Researcher: The target is a YlxR domain-containing protein from Bowdeniella nasicola: MSDVVHVPERTCVGCRTRAPRDQLIRFVLREGRACYDPQAAASGRGAWLHPDETCRQAALRNRGMSRAFRTQVLAIDEITQ

The starting nanobody, numbered sequentially, is: DVQLVESGGGLVHPGGSLRLSCAASGRTSSIGTVGWFRQAPGKDREFVAAIVVLPGTTYYADSVQGRFTISRDNDKNSVYLQMNSLKPEDTAVYYCAARSTVFVSRKDEAYDYWGRGTQVTVSS

A model of the two together, with the target as the first chain:
């Protein structure tokens, strides 16, 4: 029997599966764009996504960011600086 | 610009271990993802492993899952590939590559910066 896991889970907006939050990256909505939140601490609603191209493309195809933020999302800002 | 230098390659018997290092210099704060690729003679370059610098999420090709471990030390300018239980089919030139985005890709054309490679040979 495995140990009890206390890591919160979030749903990836790309593949729509649950995963421990430490396996996902967080985005917040700023001026119509999903902006990468590297510290997972920015205010507002967060959207969570696996940091791979498969889930990035899935989120674009399924409008996953727009669904998560309940508004149209124009772009994903993915550059670290 | 970013420069990447691999080291740690060599000759090892099957079942052995090697640790590759990738040292980054230049504008390293712009690096979001680091990956390892390898190319055996006569074959296309193939994905081996990758790490997202923050939060540190790792990805592996199926052929190396459970045998190789990619990691980053507290000095965020270096990434390592620990290779255990090496097999003759792991023989290749290993390349370190980097992207400025936080999304891992298994396709080599997605990576902006490349090292010159380090040779790994697994032979009895």
């Amino acid at each position: 029997m495995s140990d009890v896991v206390h890591v919160p889970e979030r749903t990836c907006v790309g593949c729509r599966t649950r995963a421990p939050r430490d396996q996902l990256i967080r985005f917040v909505l700023r001026e119509g764009r999903a902006c990468y939140d590297p510290q997972a601490a920015a205010s507002g609603r967060g959207a969570w996504l696996h940091p791979d191209e498969t889930c990035r493309q899935a989120a674009l195809r399924n409008r996953g960011m727009s669904r998560a933020f309940r508004t149209q999302v124009l772009a994903i800002d993915e550059i670290t600086q | 610009d970013v420069q990447l230098v691999e080291s740690g390659g060599g000759l090892v018997h099957p079942g052995g271990s090697l640790r590759l290092s990738c040292a980054a210099s230049g504008r390293t704060s712009s690096i979001g993802t680091v990956g390892w690729f390898r190319q055996a003679p006569g074959k296309d370059r193939e994905f081996v492993a990758a790490i997202v610098v923050l939060p540190g999420t790792t990805y592996y090709a199926d052929s190396v899952q459970g045998r190789f471990t990619i990691s980053r030390d507290n000095d965020k300018n270096s990434v390592y590939l620990q290779m255990n239980s090496l097999k003759p089919e792991d023989t290749a030139v290993y390349y370190c590559a980097a992207r400025s985005t936080v999304f891992v890709s298994r396709k080599d054309e997605a990576y902006d910066y490349w090292g010159r490679g380090t040779q790994v040979t697994v032979s009895s």

How does it sit?

Modeller: All structures and binding effects here are computed from modelled interfaces, not measured. In the binder's CDR3, Val102 rests against target Ile25 and Tyr36, Phe103 nestles among target Ile25, Phe27, Leu49, Pro51, Asp52, Arg56 and Glu78, and Arg99 forms a salt bridge with target Glu53. Val104 hydrogen-bonds backbone to backbone with target Pro51 and Glu53. CDR2 covers target Pro51 and reaches Tyr36, while CDR1 meets Thr80.

Researcher: Does T57Q, in CDR2, strengthen binding?

Modeller: No, predicted binding stays about the same. Threonine touches target Pro51, and the longer glutamine also reaches Gln23, to no evident benefit. The starting design remains the incumbent, the best so far.

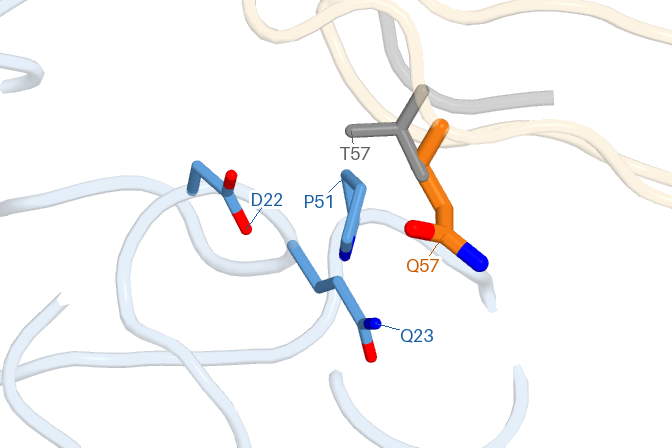
T57Q near target Asp22, Gln23 and Pro51, with the old side chain gray, the new one orange and target residues blue. Only one of the repeated predictions is pictured each time, with dashes for its possible hydrogen bonds; the text counts only contacts that most of the models share.

Researcher: In what direction, if any, would I31T move binding?

Modeller: The prediction stays put. Both residues only graze target Thr80, so this CDR1 side chain probably matters little.

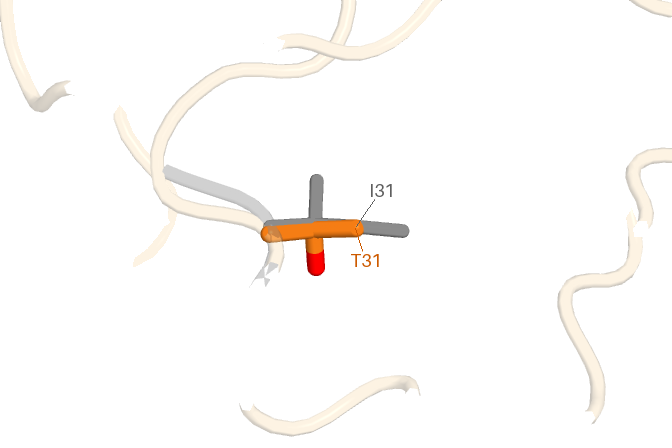
I31T, with no target residue close enough to draw.

Researcher: Summarise the binding consequence of L54E+F103W.

Modeller: Reduced binding is predicted. Glu54 in CDR2 keeps the backbone hydrogen bond to target Tyr36 but loses leucine's contact with Pro38. Trp103 trades target Asp52 and Glu78 for Glu53. The bulkier ring may fit less well, though either edit could be responsible.

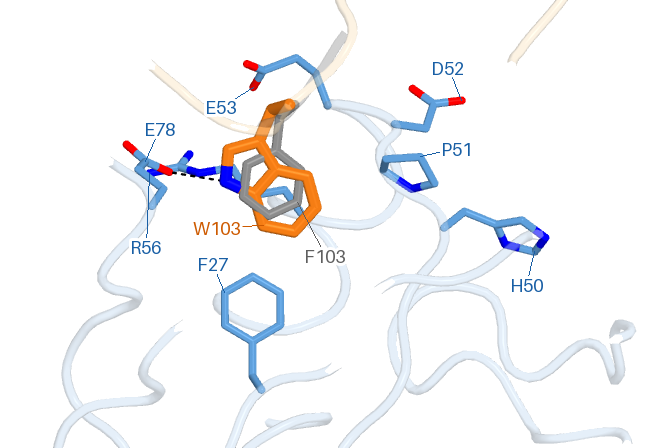
F103W among target Phe27, Pro51, Asp52, Glu53, Arg56 and Glu78.

Researcher: How would you categorise L54D+S100T+F103H?

Modeller: Strongly affinity-reducing in the prediction, with no reliable pose to inspect. Ser100 in CDR3 only skims the target, so I suspect the replacement of well-packed Phe103 by polar histidine, but the edits are not separated.

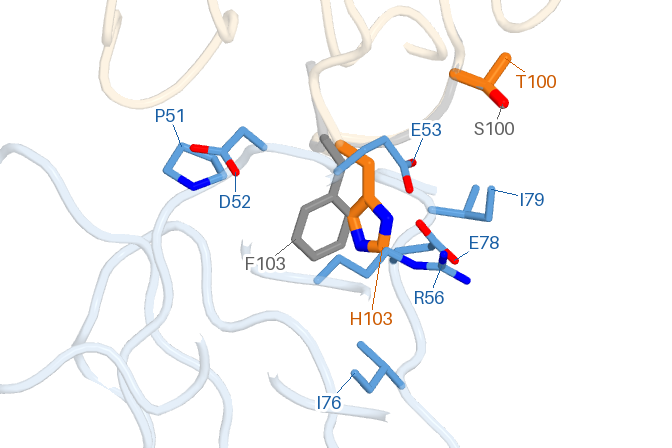
F103H and S100T laid onto the earlier pose, near target Pro51, Arg56 and Glu78.

Researcher: Does R99N+V102D+S105F, all in CDR3, reduce binding?

Modeller: Yes, predicted binding falls sharply, and the pose is uncertain. Asparagine cannot form the salt bridge to target Glu53, and aspartate would bring charge to the hydrophobic Ile25 and Tyr36 patch. Phe105 adds bulk where serine hardly meets the target. Any could contribute.

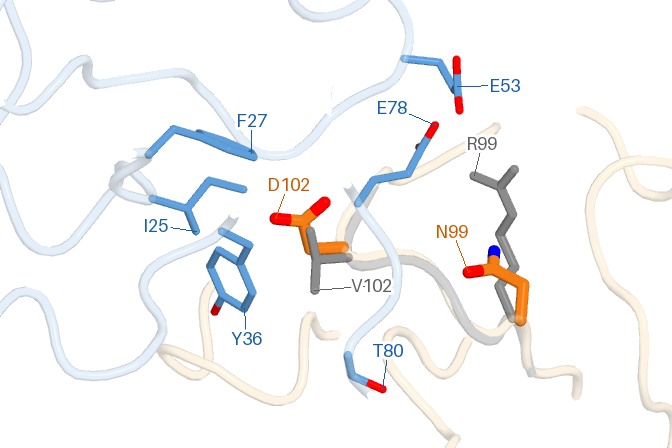
V102D and R99N laid onto the earlier pose, near target Ile25, Tyr36 and Glu53.

Researcher: Does S29T strengthen binding?

Modeller: No, computed binding is about level. Serine, in CDR1, brushes target Thr80 and Gln81, and threonine only Thr80, so little seems at stake.

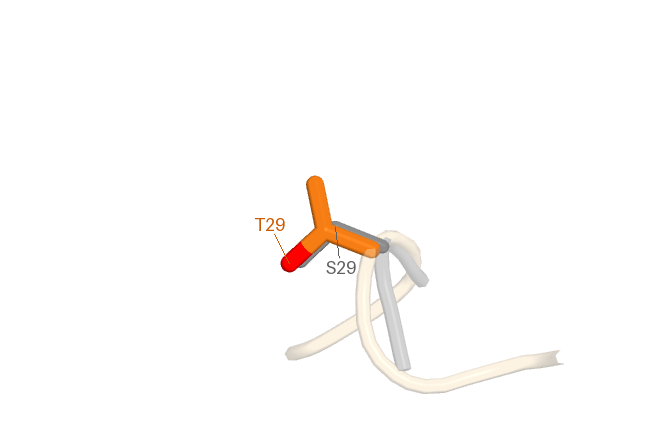
S29T, with no target residue in drawing range.

Researcher: Which way, if any, would I31F+Y59H+R99Q move binding?

Modeller: Downward, the prediction says. His59 in CDR2 still touches target Pro51 but loses tyrosine's packing and hydrogen bond with Asp52. Gln99 gives up the salt bridge to target Glu53, and Phe31 finds no lasting contact. Losing both links to these acidic residues plausibly explains the drop.

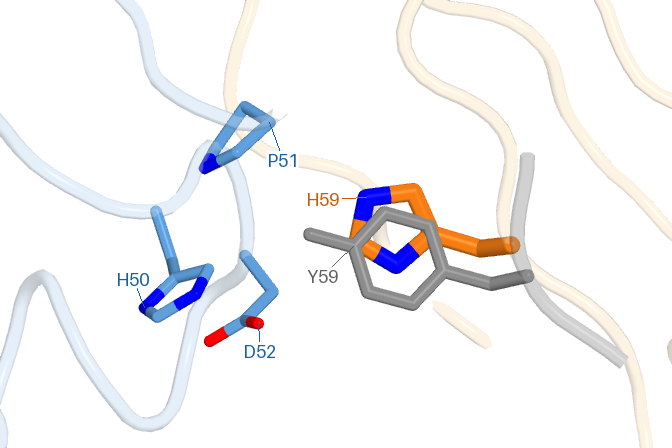
Y59H beside target His50, Pro51 and Asp52.

Researcher: Sum up what T57I+V102F+F103D does to binding.

Modeller: Greatly reduced binding is predicted, and no dependable pose emerges. Asp103 would replace an aromatic ring with negative charge near target Asp52 and Glu78, and Phe102 may crowd valine's site. Ile57 cannot be judged in this company.

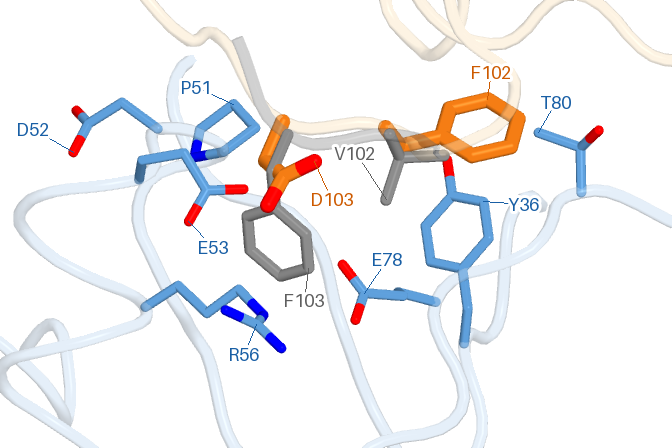
F103D and V102F laid onto the earlier pose, near target Tyr36, Asp52 and Glu78.

Researcher: Is V102I affinity-enhancing, affinity-reducing or neutral?

Modeller: Affinity-enhancing, as modelled, and it becomes the incumbent. Isoleucine keeps valine's contacts with target Ile25 and Tyr36 and its backbone bond with Glu78, and now also packs against Glu78. One extra carbon probably fills the space better, although binder Tyr59 slips off target Pro51 and binder Phe103 off target Phe27.

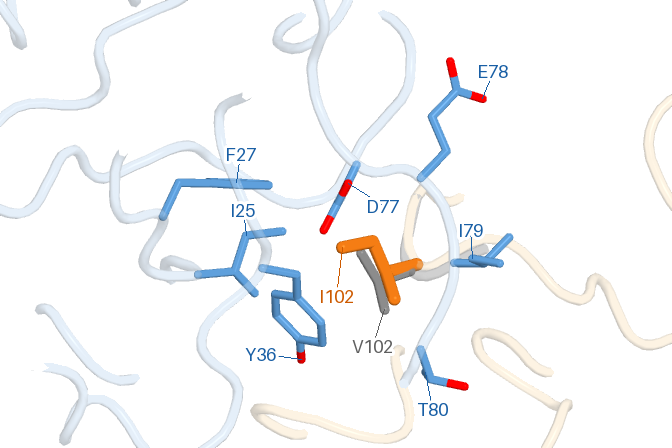
V102I among target Ile25, Phe27, Tyr36 and Glu78.

Researcher: Does L54F+Y59Q reduce binding?

Modeller: No, predicted binding holds. Phe54 keeps the backbone bond to target Tyr36 and reaches Pro38, while binder Ile102 picks up target Ile79. Gln59 preserves tyrosine's packing and hydrogen bond with target Asp52, suggesting that a ring is not essential there. The incumbent stays.

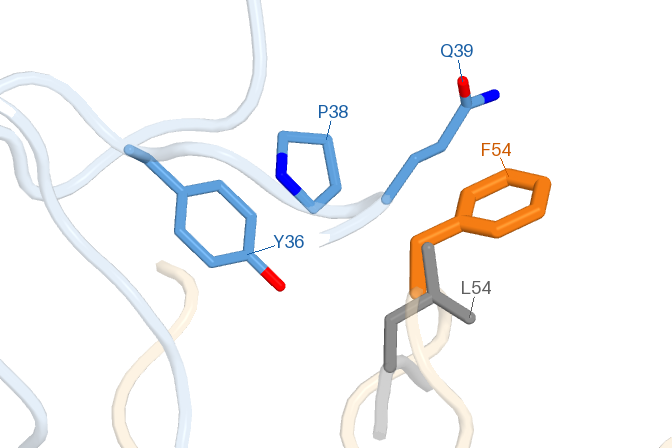
L54F near target Tyr36, Pro38 and Gln39.

Researcher: Does V52L+F103Q strengthen binding?

Modeller: No, it is predicted to get far weaker, with no trustworthy pose. Glutamine lacks the broad nonpolar face that Phe103 offers target Leu49 and Pro51. Leucine could also crowd valine's place in CDR2, against target Pro51, so the blame is unresolved.

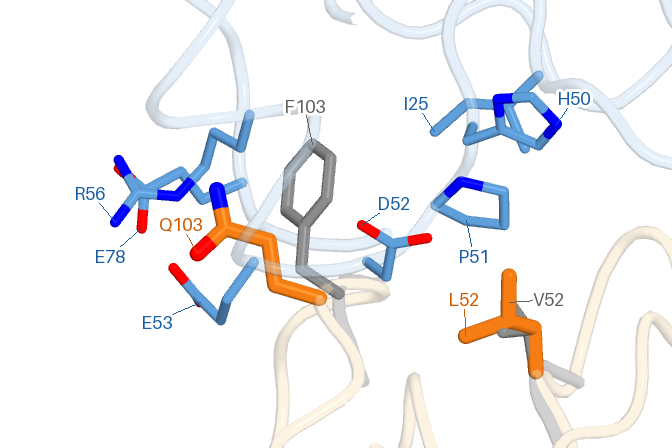
F103Q and V52L laid onto the earlier pose, around target Pro51, Asp52 and Arg56.

Researcher: Where would S29T+I31W move binding?

Modeller: Nowhere much, by the prediction. Thr29 loses serine's faint touch on target Thr80, and tryptophan, like isoleucine, makes no stable contact. Binder Tyr59 regains target Pro51, but the incumbent stands.

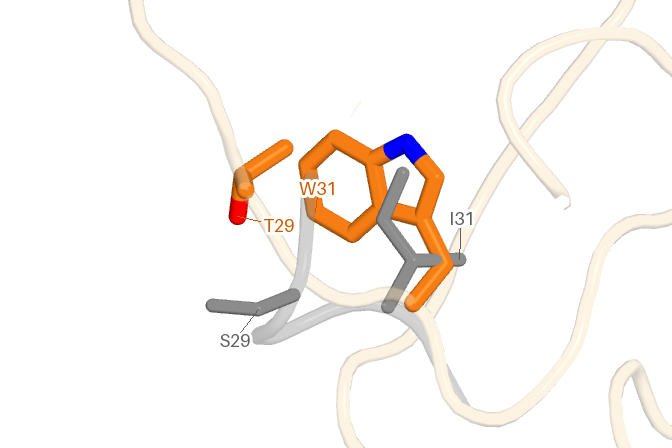
S29T and I31W, with the old binder laid onto the new pose and no target residue close enough to draw.

Researcher: Summarise the consequence of G32Q+L54S+T57I.

Modeller: Enhanced binding is predicted, making this the incumbent, with Ile102 retained. Threonine at 57 touches only target Pro51, whereas isoleucine also lies against Asp22, Gln23 and Leu24. That wider packing is the likeliest reason, though it is not isolated. Ser54 keeps the backbone bond to target Tyr36, and Gln32 in CDR1 has no steady partner. Binder Thr101 switches from packing to hydrogen bonding with target Glu78.

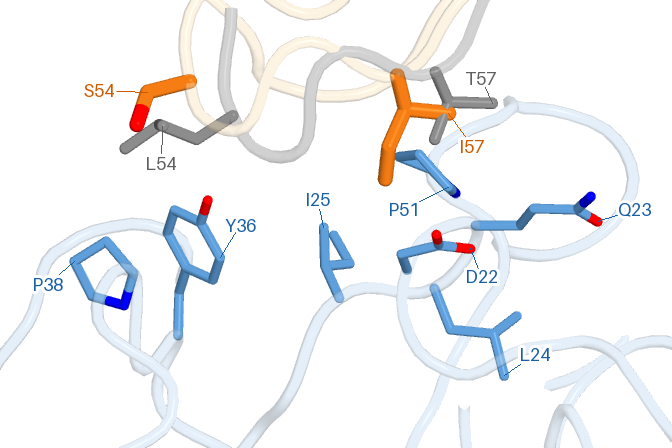
T57I and L54S near target Asp22, Gln23, Leu24, Tyr36 and Pro51.

Researcher: Which category fits P55A+S100L?

Modeller: Affinity-enhancing in the model, so both edits join the incumbent. Ala55 in CDR2 loosens proline's contact with target Ile25, and Leu100, like serine, just grazes target Glu78. Binder Ser54 now bonds to target Tyr36 through its side chain instead of its backbone. Removing proline may let the loop adjust, but the contacts do not clearly explain the gain.

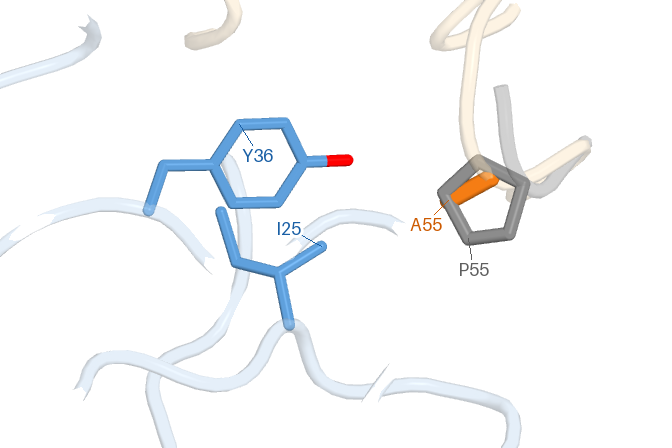
P55A beside target Ile25 and Tyr36.

Researcher: Does I57Q reduce binding?

Modeller: Yes, the predicted loss is large. Glutamine touches target Gln23 and hydrogen-bonds to the Leu24 backbone, but gives up isoleucine's packing against Asp22, Leu24 and Pro51. Binder Tyr59 also loses target Asp52. Since glutamine merely matches threonine in the starting design, this suggests that isoleucine supplies nonpolar coverage that neither polar residue does.

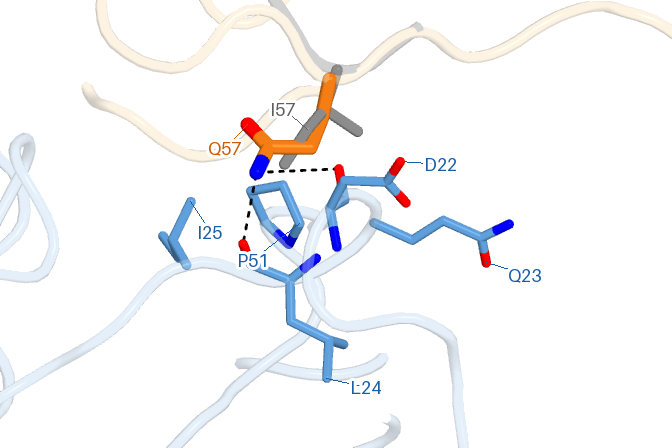
I57Q near target Asp22, Gln23, Leu24 and Pro51.

Researcher: Does T101R, in CDR3, strengthen binding?

Modeller: No, expected binding is about the same. Arginine rests against target Glu78, as threonine does, without forming a salt bridge. Binder Phe103 gains target Phe27 and Ile76, while Tyr59 loses its hydrogen bond to target Asp52 and Val104 its packing there, perhaps cancelling out. Thr101 stays.

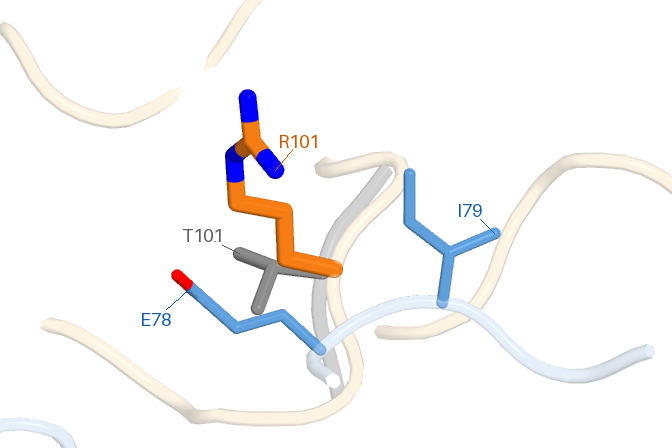
T101R beside target Glu78 and Ile79.

Researcher: In what direction, if any, would F103H+V104Y move binding?

Modeller: Steeply downward, in the prediction. His103 hydrogen-bonds to target Glu78 but no longer packs against it or Glu53. Tyr104 keeps valine's backbone bonds and its contact with target Asp52, which binder Tyr59 loses. A polar bond seems a poor substitute for phenylalanine's packing, though Tyr104 may share the cost.

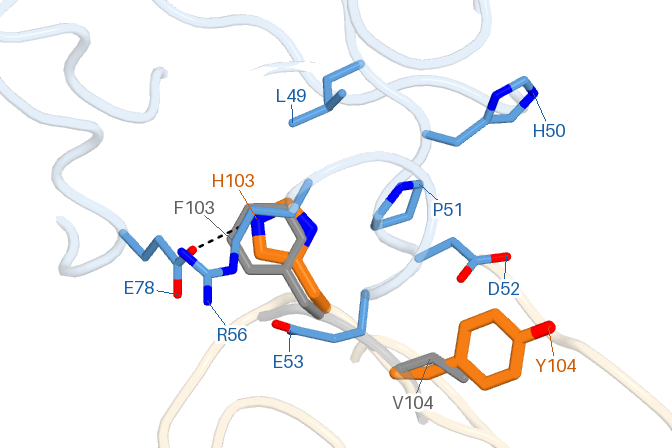
F103H and V104Y among target Leu49, Pro51, Asp52, Glu53, Arg56 and Glu78.

Researcher: Which design is best overall?

Modeller: The one carrying G32Q+L54S+P55A+T57I+S100L+V102I, with a confidently modelled interface and far better predicted binding than the start: DVQLVESGGGLVHPGGSLRLSCAASGRTSSIQTVGWFRQAPGKDREFVAAIVVSAGITYYADSVQGRFTISRDNDKNSVYLQMNSLKPEDTAVYYCAARLTIFVSRKDEAYDYWGRGTQVTVSS

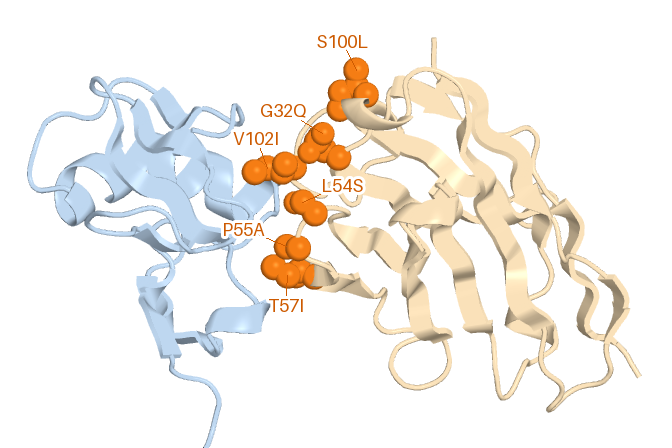
The final complex, with the target pale blue, the binder pale orange and side chains that differ from the start as orange spheres.

Researcher: What does this target want from a binder?

Modeller: The predictions favor close nonpolar packing: isoleucine at binder position 102 against target Ile25, Tyr36 and Glu78, isoleucine at 57 across target Asp22 to Leu24 and Pro51, and phenylalanine at 103 among target Leu49, Pro51 and Arg56. Every variant replacing Phe103 fares worse, although each carries other edits too.

Around that core, they favor keeping binder Arg99 paired with target Glu53, tyrosine or glutamine at 59 for target Asp52, and the Val104 backbone bonds to target Pro51 and Glu53. Small residues at 54 and 55 suit the best design, while the edits tried at 29 and 31 offer little. Above all, the predictions argue against trading the packing at 57, 102 or 103 for polar or charged side chains, even where that adds a hydrogen bond.